The target is a STAS/SEC14 domain-containing protein from a BD1-7 clade bacterium: MLVKIDLGIADNLAYSWSGRISEDDMLRVLTDIRNATADDRKISFYQEIHSFDGIELDALVEKIRLLFDISIRHFKTIVLVTDKKWMHKLALIEDRLFQNVSIQCFSSDKKADAHAFIKAQ

The starting binder is a nanobody of 120 residues: QVQLQESGGGLVQPGGSLRLSCTASESILSLSIMGWYRQISGKERELVARIFIGDDDTDYSDSVKGRFTITRDNTKNTVYLQMNSLKRGDTAVYYCNAVRSFILFLDEIWGQGTQVTVSS

Predicted complex (target, then binder):
């Protein structure tokens, strides 16, 4: 289940993510990104992951992934809130890999710090 | 679509060894994590081992540490689980798992599973 959040900051998209994510949910996120990055604007992206049961496997999954690849230059900051240690590890790896975007991961008990961090960007 | 195909399961005696293989339909260098979970009959699926493709770091569940080893062969797009000193409690369906991540947009991929039975 994917729920959109309003953090009250400009040029930001924020979502809460739990359980299984439908292909329709991913298409909605992609549409939101395209609308928010119109005219080459850069955005910050915030995710809370409470549980992760995967994404429905349909023919569109690879297309959605490719469209996110095309959009990477429009991300300034990406913040993830999760207690999954393997996601924290991926955040460290990807922050080093993608030099044009700041990628930060916070545990759920540091959610207020995550909000403060993305608002300061 | 990335697909995962497991092989190497079967029947083995206690104390024996098996090697599971998981081959991806595309380069594993495009994946972030590969590994195995298992489902013991009547229980939830649980982690067995994983490898982080970016830095070769590994995680093992406590119940398999020292007995199981995860490795990879990038040229064959394959990850292996060497299972030694098998116990009756290791009997389960073993599932290959992969995670693809792009700037923390996560996708999780599962194989169909392979049965490992440890019995005399």
């Amino acid at each position: 289940m994917l729920v959109k959040i309003d953090l009250g900051i400009a040029d930001n998209l924020a979502y809460s993510w739990s359980g299984r994510i439908s292909e329709d949910d991913m298409l909605r996120v992609l549409t939101d990104i395209r609308n928010a990055t119109a005219d080459d604007r850069k955005i910050s992206f915030y995710q809370e992951i409470h549980s992760f049961d995967g994404i429905e496997l349909d023919a569109l999954v690879e297309k959605i992934r490719l469209l996110f690849d095309i959009s990477i230059r429009h991300f300034k900051t990406i913040v993830l809130v999760t207690d999954k240690k393997w996601m924290h590890k991926l955040a460290l790896i990807e922050d080093r890999l993608f030099q044009n975007v700041s990628i930060q991961c916070f545990s759920s008990d540091k959610k207020a710090d995550a909000h403060a961090f993305i608002k300061a960007q | 679509q990335v697909q995962l195909q497991e092989s190497g399961g079967g029947l083995v005696q206690p104390g024996g060894s098996l090697r599971l293989s998981c081959t991806a339909s595309e380069s594993i260098l495009s994946l972030s994590i590969m590994g195995w979970y298992r489902q013991i009959s009547g229980k939830e699926r649980e982690l067995v081992a994983r490898i982080f493709i970016g830095d070769d770091d590994t995680d093992y569940s406590d119940s398999v540490k020292g007995r199981f080893t995860i490795t990879r062969d990038n040229t064959k797009n394959t990850v292996y689980l060497q299972m030694n000193s098998l116990k009756r409690g290791d009997t389960a369906v073993y599932y290959c798992n992969a995670v693809r991540s792009f700037i923390l947009f996560l996708d999780e991929i599962w194989g169909q599973g392979t049965q490992v039975t440890v019995s005399s």

The site is a largely hydrophobic patch of target helices, strands and loops. The binder's CDR3 loop lies against the target's Phe45, Phe68, Phe75 and Leu80 and hydrogen bonds to its Gln47 and Glu94. CDR1 and CDR2 meet the target helix carrying Trp86, Lys89 and Leu90. Residues are numbered sequentially along each chain, with no antibody numbering scheme. All structures and outcomes here come from computation, and none was measured by experiment.

Problem: The E108H variant and the starting design are predicted to bind the target about equally. True or false?

Solution: False; the variant is predicted to bind worse. The binder's Glu108, in CDR3, only grazes the target's Phe52 and Gly54, and histidine only grazes its Asp53. Elsewhere, the binder's Ile33 and Val99 lose their packing on the target's Leu90 and Trp86, though other contacts form. The faint contacts at 108 itself don't explain the drop. The starting design stays.

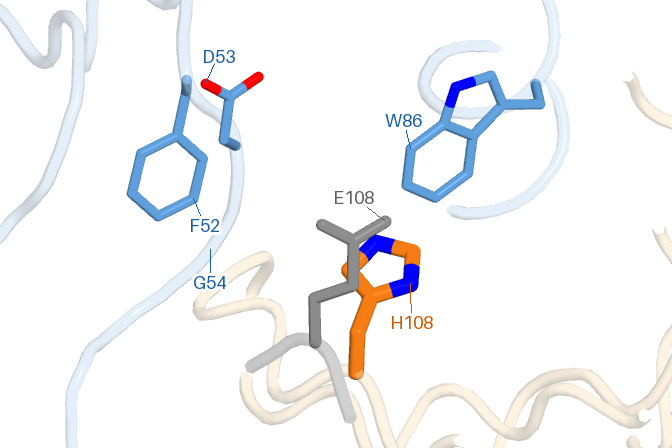
E108H near the target's Phe52, Asp53 and Gly54, with the old side chain in gray, the new one in orange and target residues in blue. In every panel, a dashed line is a polar contact in that particular model; only those that persist from model to model count as bonds in the text.

Problem: Would the binder be expected to bind better or worse after F105W and E108W?

Solution: Far worse, apparently. The binder's Phe105 sits against the target's Phe45, Phe68 and Phe75. Tryptophan keeps only Phe45 of these and turns to Met26, Val29, Leu30 and Ile33. The binder's Trp108 reaches the target's Phe52 and Trp86, while its Val99 leaves Trp86. Two bulky rings may be more than the loop can seat comfortably, and neither is kept.

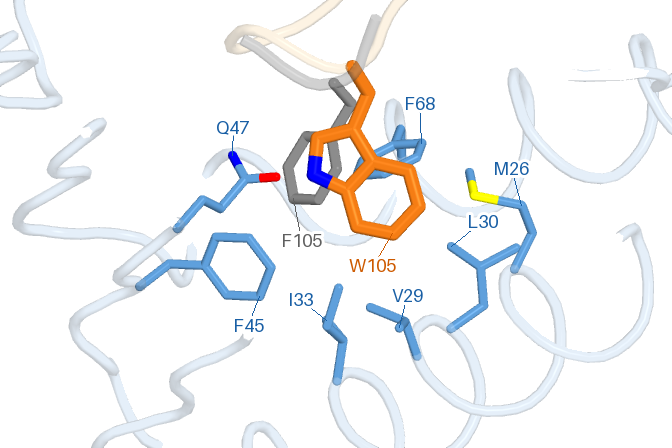
F105W among the target's Met26, Val29, Leu30, Ile33, Phe45 and Phe68.

Problem: How does the variant with F52P and E108D stack up against the starting design on predicted binding?

Solution: Far behind it. The variant has no reliable modelled pose, so its contacts are unknown. The binder's Phe52, in CDR2, covers the target's Trp86, Lys89 and Leu90, whereas Glu108 hardly meets the target. Proline removes that ring and constrains the backbone, making it a plausible culprit, though E108D may contribute. Both are dropped.

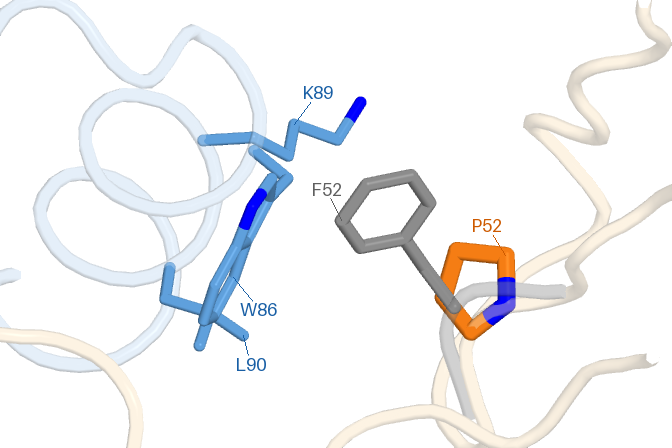
F52P beside the target's Trp86, Lys89 and Leu90, with the variant laid onto the earlier design's pose.

Problem: What do F52Y and L106F do to the binder's predicted affinity for the target?

Solution: They raise it. The binder's Leu106, in CDR3, touches the target's Phe52, Trp86 and Met87. Phenylalanine keeps the last two and adds Ile49, Leu80 and Leu90, so it probably fills this hydrophobic recess more fully. The binder's Tyr52 stays on the target's Trp86 and Lys89 but lets go of Leu90. The pair shares the credit, and this variant becomes the best design so far.

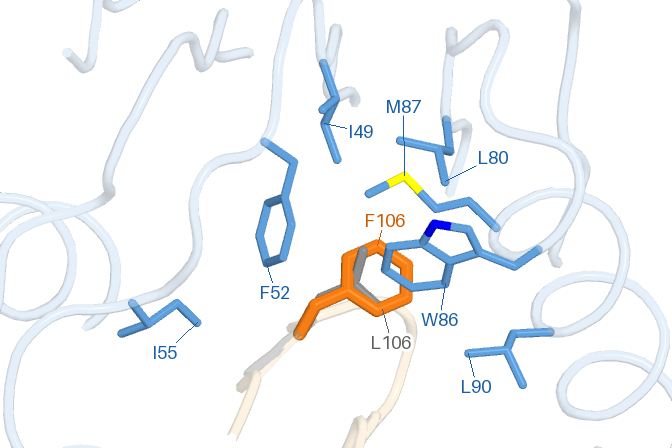
L106F among the target's Ile49, Phe52, Leu80, Trp86, Met87 and Leu90.

Problem: What verdict would you give I103L for predicted binding to the target?

Solution: Favourable; modelled binding goes up. The binder's Ile103 rests on the target's Ile72, Ile78 and Phe98, with a backbone hydrogen bond to Glu94. Leucine keeps all of this and adds Phe75, while the binder's Arg100 and Phe102 also gain packing. Leucine is the same size but branches farther from the backbone, which seems to fit better here. I103L carries forward.

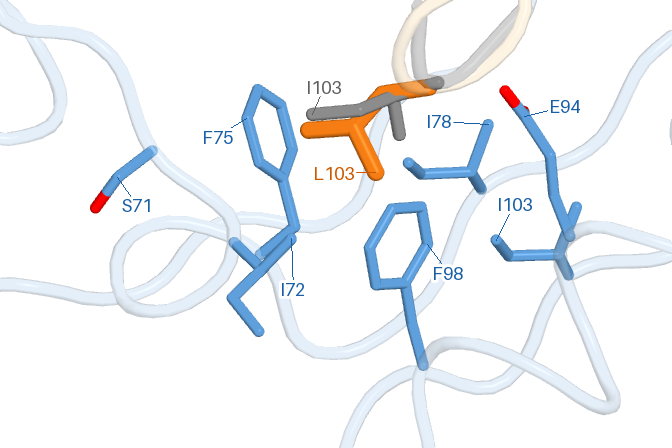
I103L with the target's Ile72, Phe75, Ile78, Glu94 and Phe98.

Problem: The variant with F102N and E108S and the best design so far have about equal predicted affinity. True or false?

Solution: False; the variant's is computed to be lower. The binder's Phe102, in CDR3, lies across the target's Val61, Ile64, Arg65, Ser71, Ile72 and Phe98. Asparagine merely brushes Ile70, Glu94 and Phe98, and the binder's Ser108 has no lasting contact. In this variant, broad packing appears to be lost with little in return, although either mutation could be responsible. The pair is set aside.

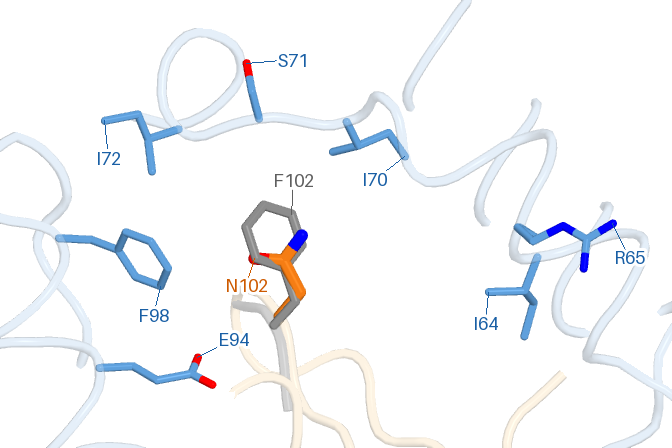
F102N near the target's Ile64, Arg65, Ile70, Ile72, Glu94 and Phe98.

Problem: Should modelled binding be better or worse after Y52E and V99S?

Solution: Much worse. The binder's Glu52 forms salt bridges with the target's Lys89 and Arg96 but gives up the tyrosine's contact with Trp86. The binder's Ser99 still touches that tryptophan, as valine did, yet the pose shifts and its Ile33 and Arg50 come away from it. Charge pairs seem a poor trade for covering this large ring. Neither mutation is kept.

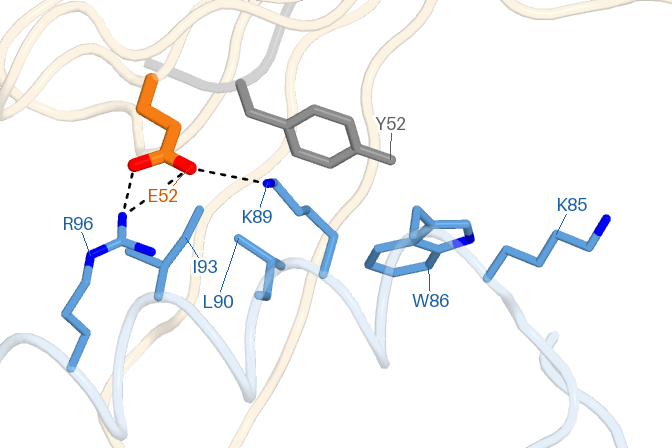
Y52E with the target's Trp86, Lys89, Ile93 and Arg96.

Problem: How does the E26K variant compare with the best design so far on predicted binding?

Solution: Roughly level. The binder's Glu26, in CDR1, has no consistent target contact by this stage, and lysine adds a salt bridge to the target's Glu62. A charge pair at the rim may gain little because water already satisfies both partners. Glu26 stays.

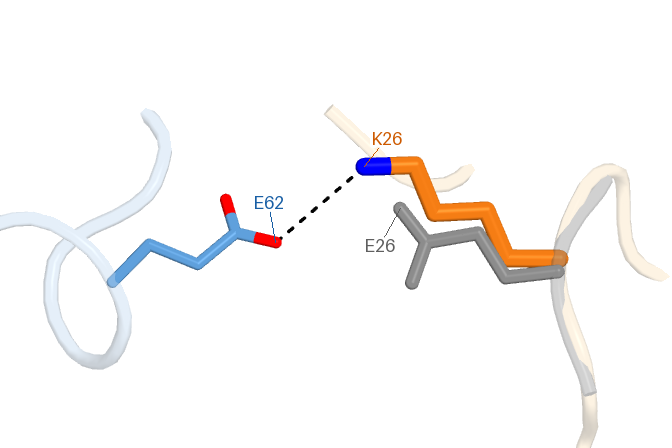
E26K and the target's Glu62.

Problem: What does S101H do to the binder's computed affinity?

Solution: Lowers it sharply. The binder's Ser101, in CDR3, hydrogen bonds to the target's Glu94, whereas histidine only leans against it. Farther off, the binder's Asp55 and Asp59 lose their salt bridges to the target's Lys89 and Lys85. The larger ring may be crowding a spot suited to a small side chain. Ser101 stays.

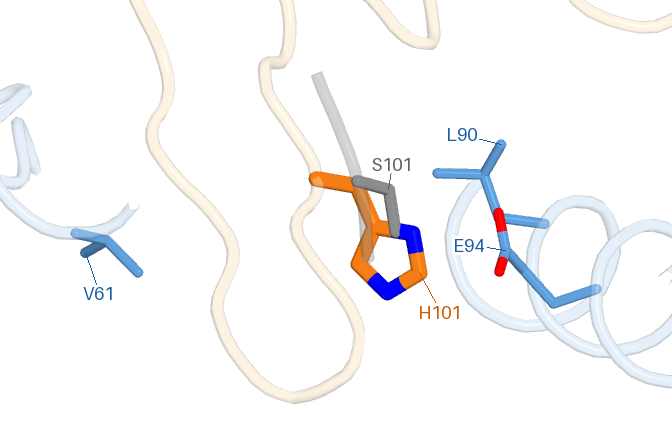
S101H near the target's Val61, Leu90 and Glu94.

Problem: What is the verdict on L103I with F106L for predicted binding?

Solution: Strongly unfavourable; modelled binding falls a long way. The binder's Ile103 loses the target's Phe75 and the backbone hydrogen bond to Glu94. Its Leu106 regains the target's Phe52 but loses Leu80 and Leu90. These reversions leave F52Y as the only change from the start, suggesting that the tyrosine alone cannot account for the earlier gains. Leu103 and Phe106 remain.

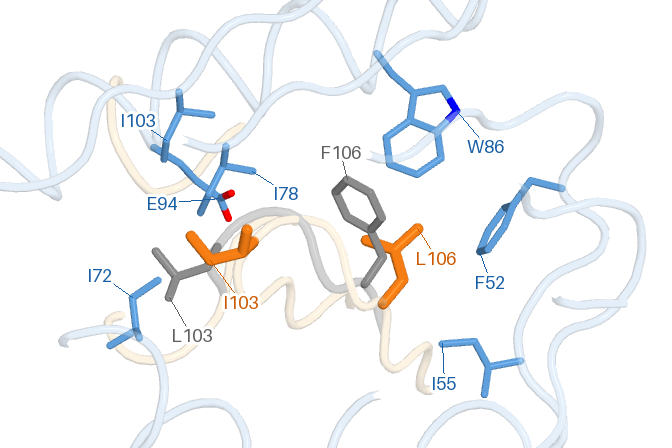
L103I and F106L with the target's Phe52, Ile72, Ile78, Trp86 and Glu94.

Problem: The variant with D59S and L104K is expected to bind about as well as the best design so far. True or false?

Solution: False; it is predicted to bind far worse. The binder's Leu104 nestles among the target's Ile78, Leu80, Ala91 and Ile103. Lysine keeps only Leu80 of these and trades a backbone hydrogen bond to the target's Glu94 for a salt bridge. In CDR2, D59S removes a salt bridge to the target's Lys85, and the pose shifts. Putting a charge in such oily surroundings is probably costly, though the two effects can't be separated. Both mutations are dropped.

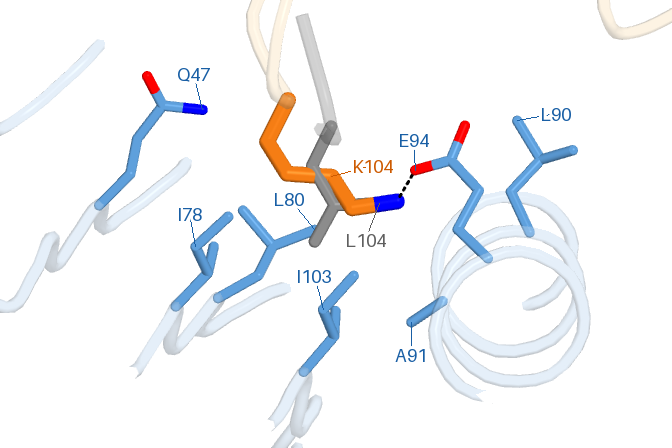
L104K among the target's Gln47, Ile78, Leu80, Ala91, Glu94 and Ile103.

Problem: Would the binder be predicted to bind better or worse after F102N and D107L?

Solution: Better. The binder's Asn102 gives up the phenylalanine's broad packing, but hydrogen bonds to the target backbone at Leu67 and Ile70 and touches Phe68. The binder's Asp107 had hydrogen bonded to the target backbone at Leu60 and Val61, and leucine instead settles on Leu57 and Phe68.

The pose shifts as well. The binder's Leu103 now makes its backbone hydrogen bond to the target's Gln47, and its Ser101 releases Glu94. Since F102N also appears in a variant that lost ground, its value probably depends on the partner mutation and the new seating. This becomes the best design so far.

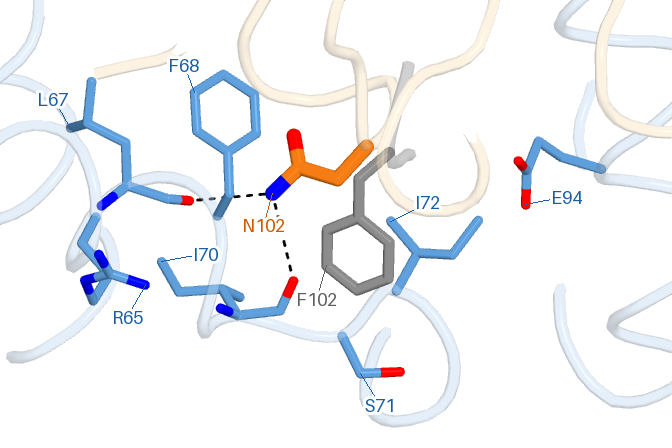
F102N with the target's Leu67, Phe68, Ile70 and Ile72.

Problem: Where does the variant with Y52P and L104F stand against the best design so far on predicted binding?

Solution: A long way behind. No trustworthy pose emerges. Before the change, the binder's Tyr52 spans the target's Trp86, Lys89, Leu90 and Ile93, and its Leu104 fits among the target's Phe45, Ile70, Ile72 and Phe75. Both variants with proline at 52 lack a dependable pose, which casts suspicion on it, but phenylalanine could also overfill the space at 104. Neither is kept.

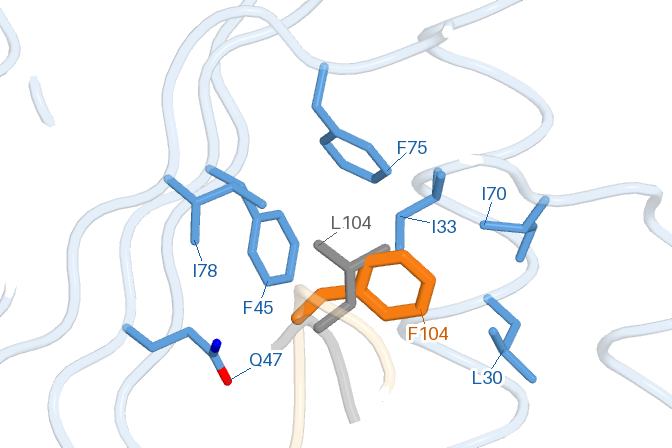
L104F near the target's Phe45, Gln47, Ile70 and Phe75.

Problem: What do S32Y and N102F do to predicted affinity?

Solution: They lower it greatly. In CDR1, the binder's Tyr32 keeps the serine's contact with the target's Leu90 and adds a hydrogen bond to Glu94. The restored Phe102, however, touches only the target's Leu30, without the asparagine's bonds to the target backbone. The pose shifts, and the binder's Tyr52 loses the target's Leu90 and Ile93. Either ring could be upsetting the fit, and both are dropped.

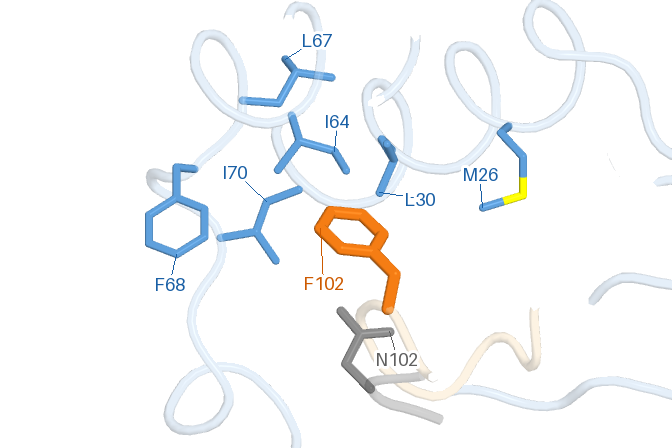
N102F near the target's Leu30, Leu67, Phe68 and Ile70.

Problem: How would you judge L103D with F105Y for predicted binding?

Solution: Very unfavourable; the model cannot place the variant with any certainty. In the best design so far, the binder's Leu103 lies against the target's Leu90, Ala91, Glu94 and Ile103. Its Phe105 is surrounded by the target's Met26, Val29, Leu30, Ile33, Leu67 and Phe68. Aspartate would bring a negative charge next to the target's Glu94, and tyrosine would put a hydroxyl among nonpolar side chains. Either could do the damage, and neither is kept.

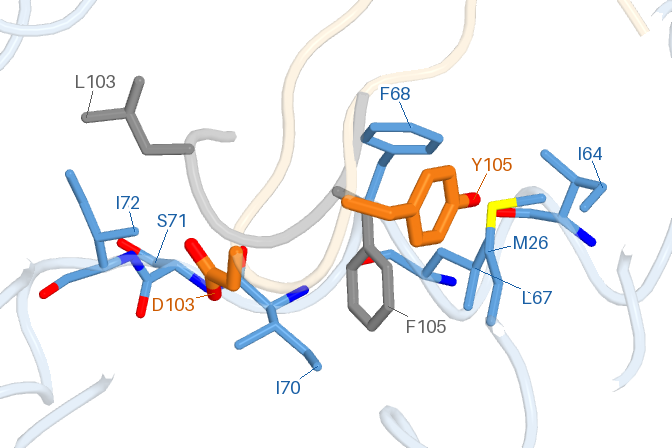
L103D and F105Y near the target's Met26, Leu67, Phe68 and Ile70, with the variant laid onto the earlier design's pose.

Problem: The I33M variant and the best design so far bind about equally in the model. True or false?

Solution: True, predicted binding is about equal. The binder's Ile33, in CDR1, touches the target's Trp86 and Leu90, and methionine keeps only Trp86. A hydrophobic side chain against the tryptophan may be enough here. Ile33 stays.

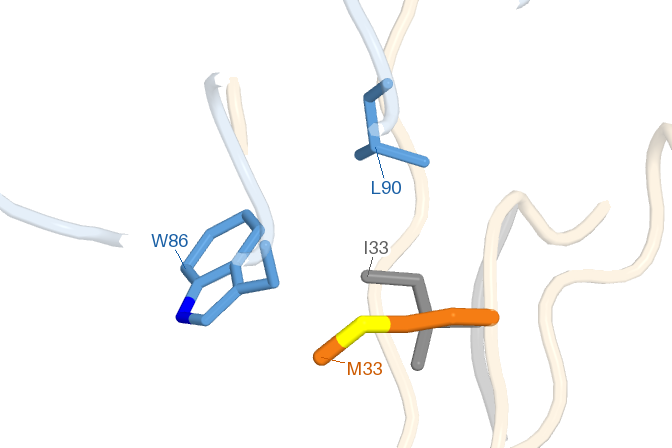
I33M with the target's Trp86 and Leu90.

The best design overall carries F52Y, F102N, I103L, L106F and D107L. It is predicted to bind far better than the starting nanobody, and its interface is modelled with confidence.

Its sequence is: QVQLQESGGGLVQPGGSLRLSCTASESILSLSIMGWYRQISGKERELVARIYIGDDDTDYSDSVKGRFTITRDNTKNTVYLQMNSLKRGDTAVYYCNAVRSNLLFFLEIWGQGTQVTVSS

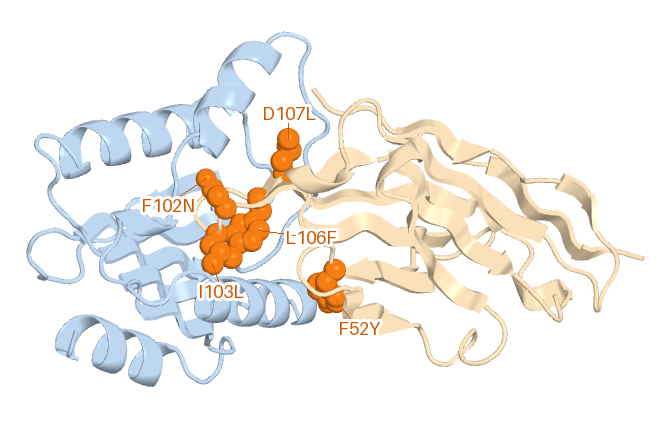
The final complex, with the target in pale blue, the binder in pale orange and the side chains that differ from the start as orange spheres.

Against this target, the predictions favor a hydrophobic run in CDR3, with each side chain shaped to its space. The binder's Leu103 and Leu104 pack against the target while their backbones hydrogen bond to its Gln47. Phenylalanine at binder position 105 occupies the pocket around the target's Met26, Leu30 and Leu67, and another at 106 lies among the target's Ile49, Leu80, Trp86 and Met87. Leucine at 107 is favored together with asparagine at 102, which bonds to the target backbone.

On the neighbouring helix, the predictions favor an aromatic ring at binder position 52, joining the binder's Ile33, Arg50 and Val99 around the target's Trp86. The binder's Asp55 and Asp57 pair with the target's Lys89 at the edge.

The clearest things to avoid are histidine in place of the binder's Ser101 or Glu108, each of which lowers predicted binding on its own. Proline or glutamate at 52, charges at 103 or 104, and larger rings at 104 or 105 also fare badly, though each is tested only alongside another mutation. An extra salt bridge at the rim brings no predicted gain, and the designs that advance all make new hydrophobic contacts through CDR3.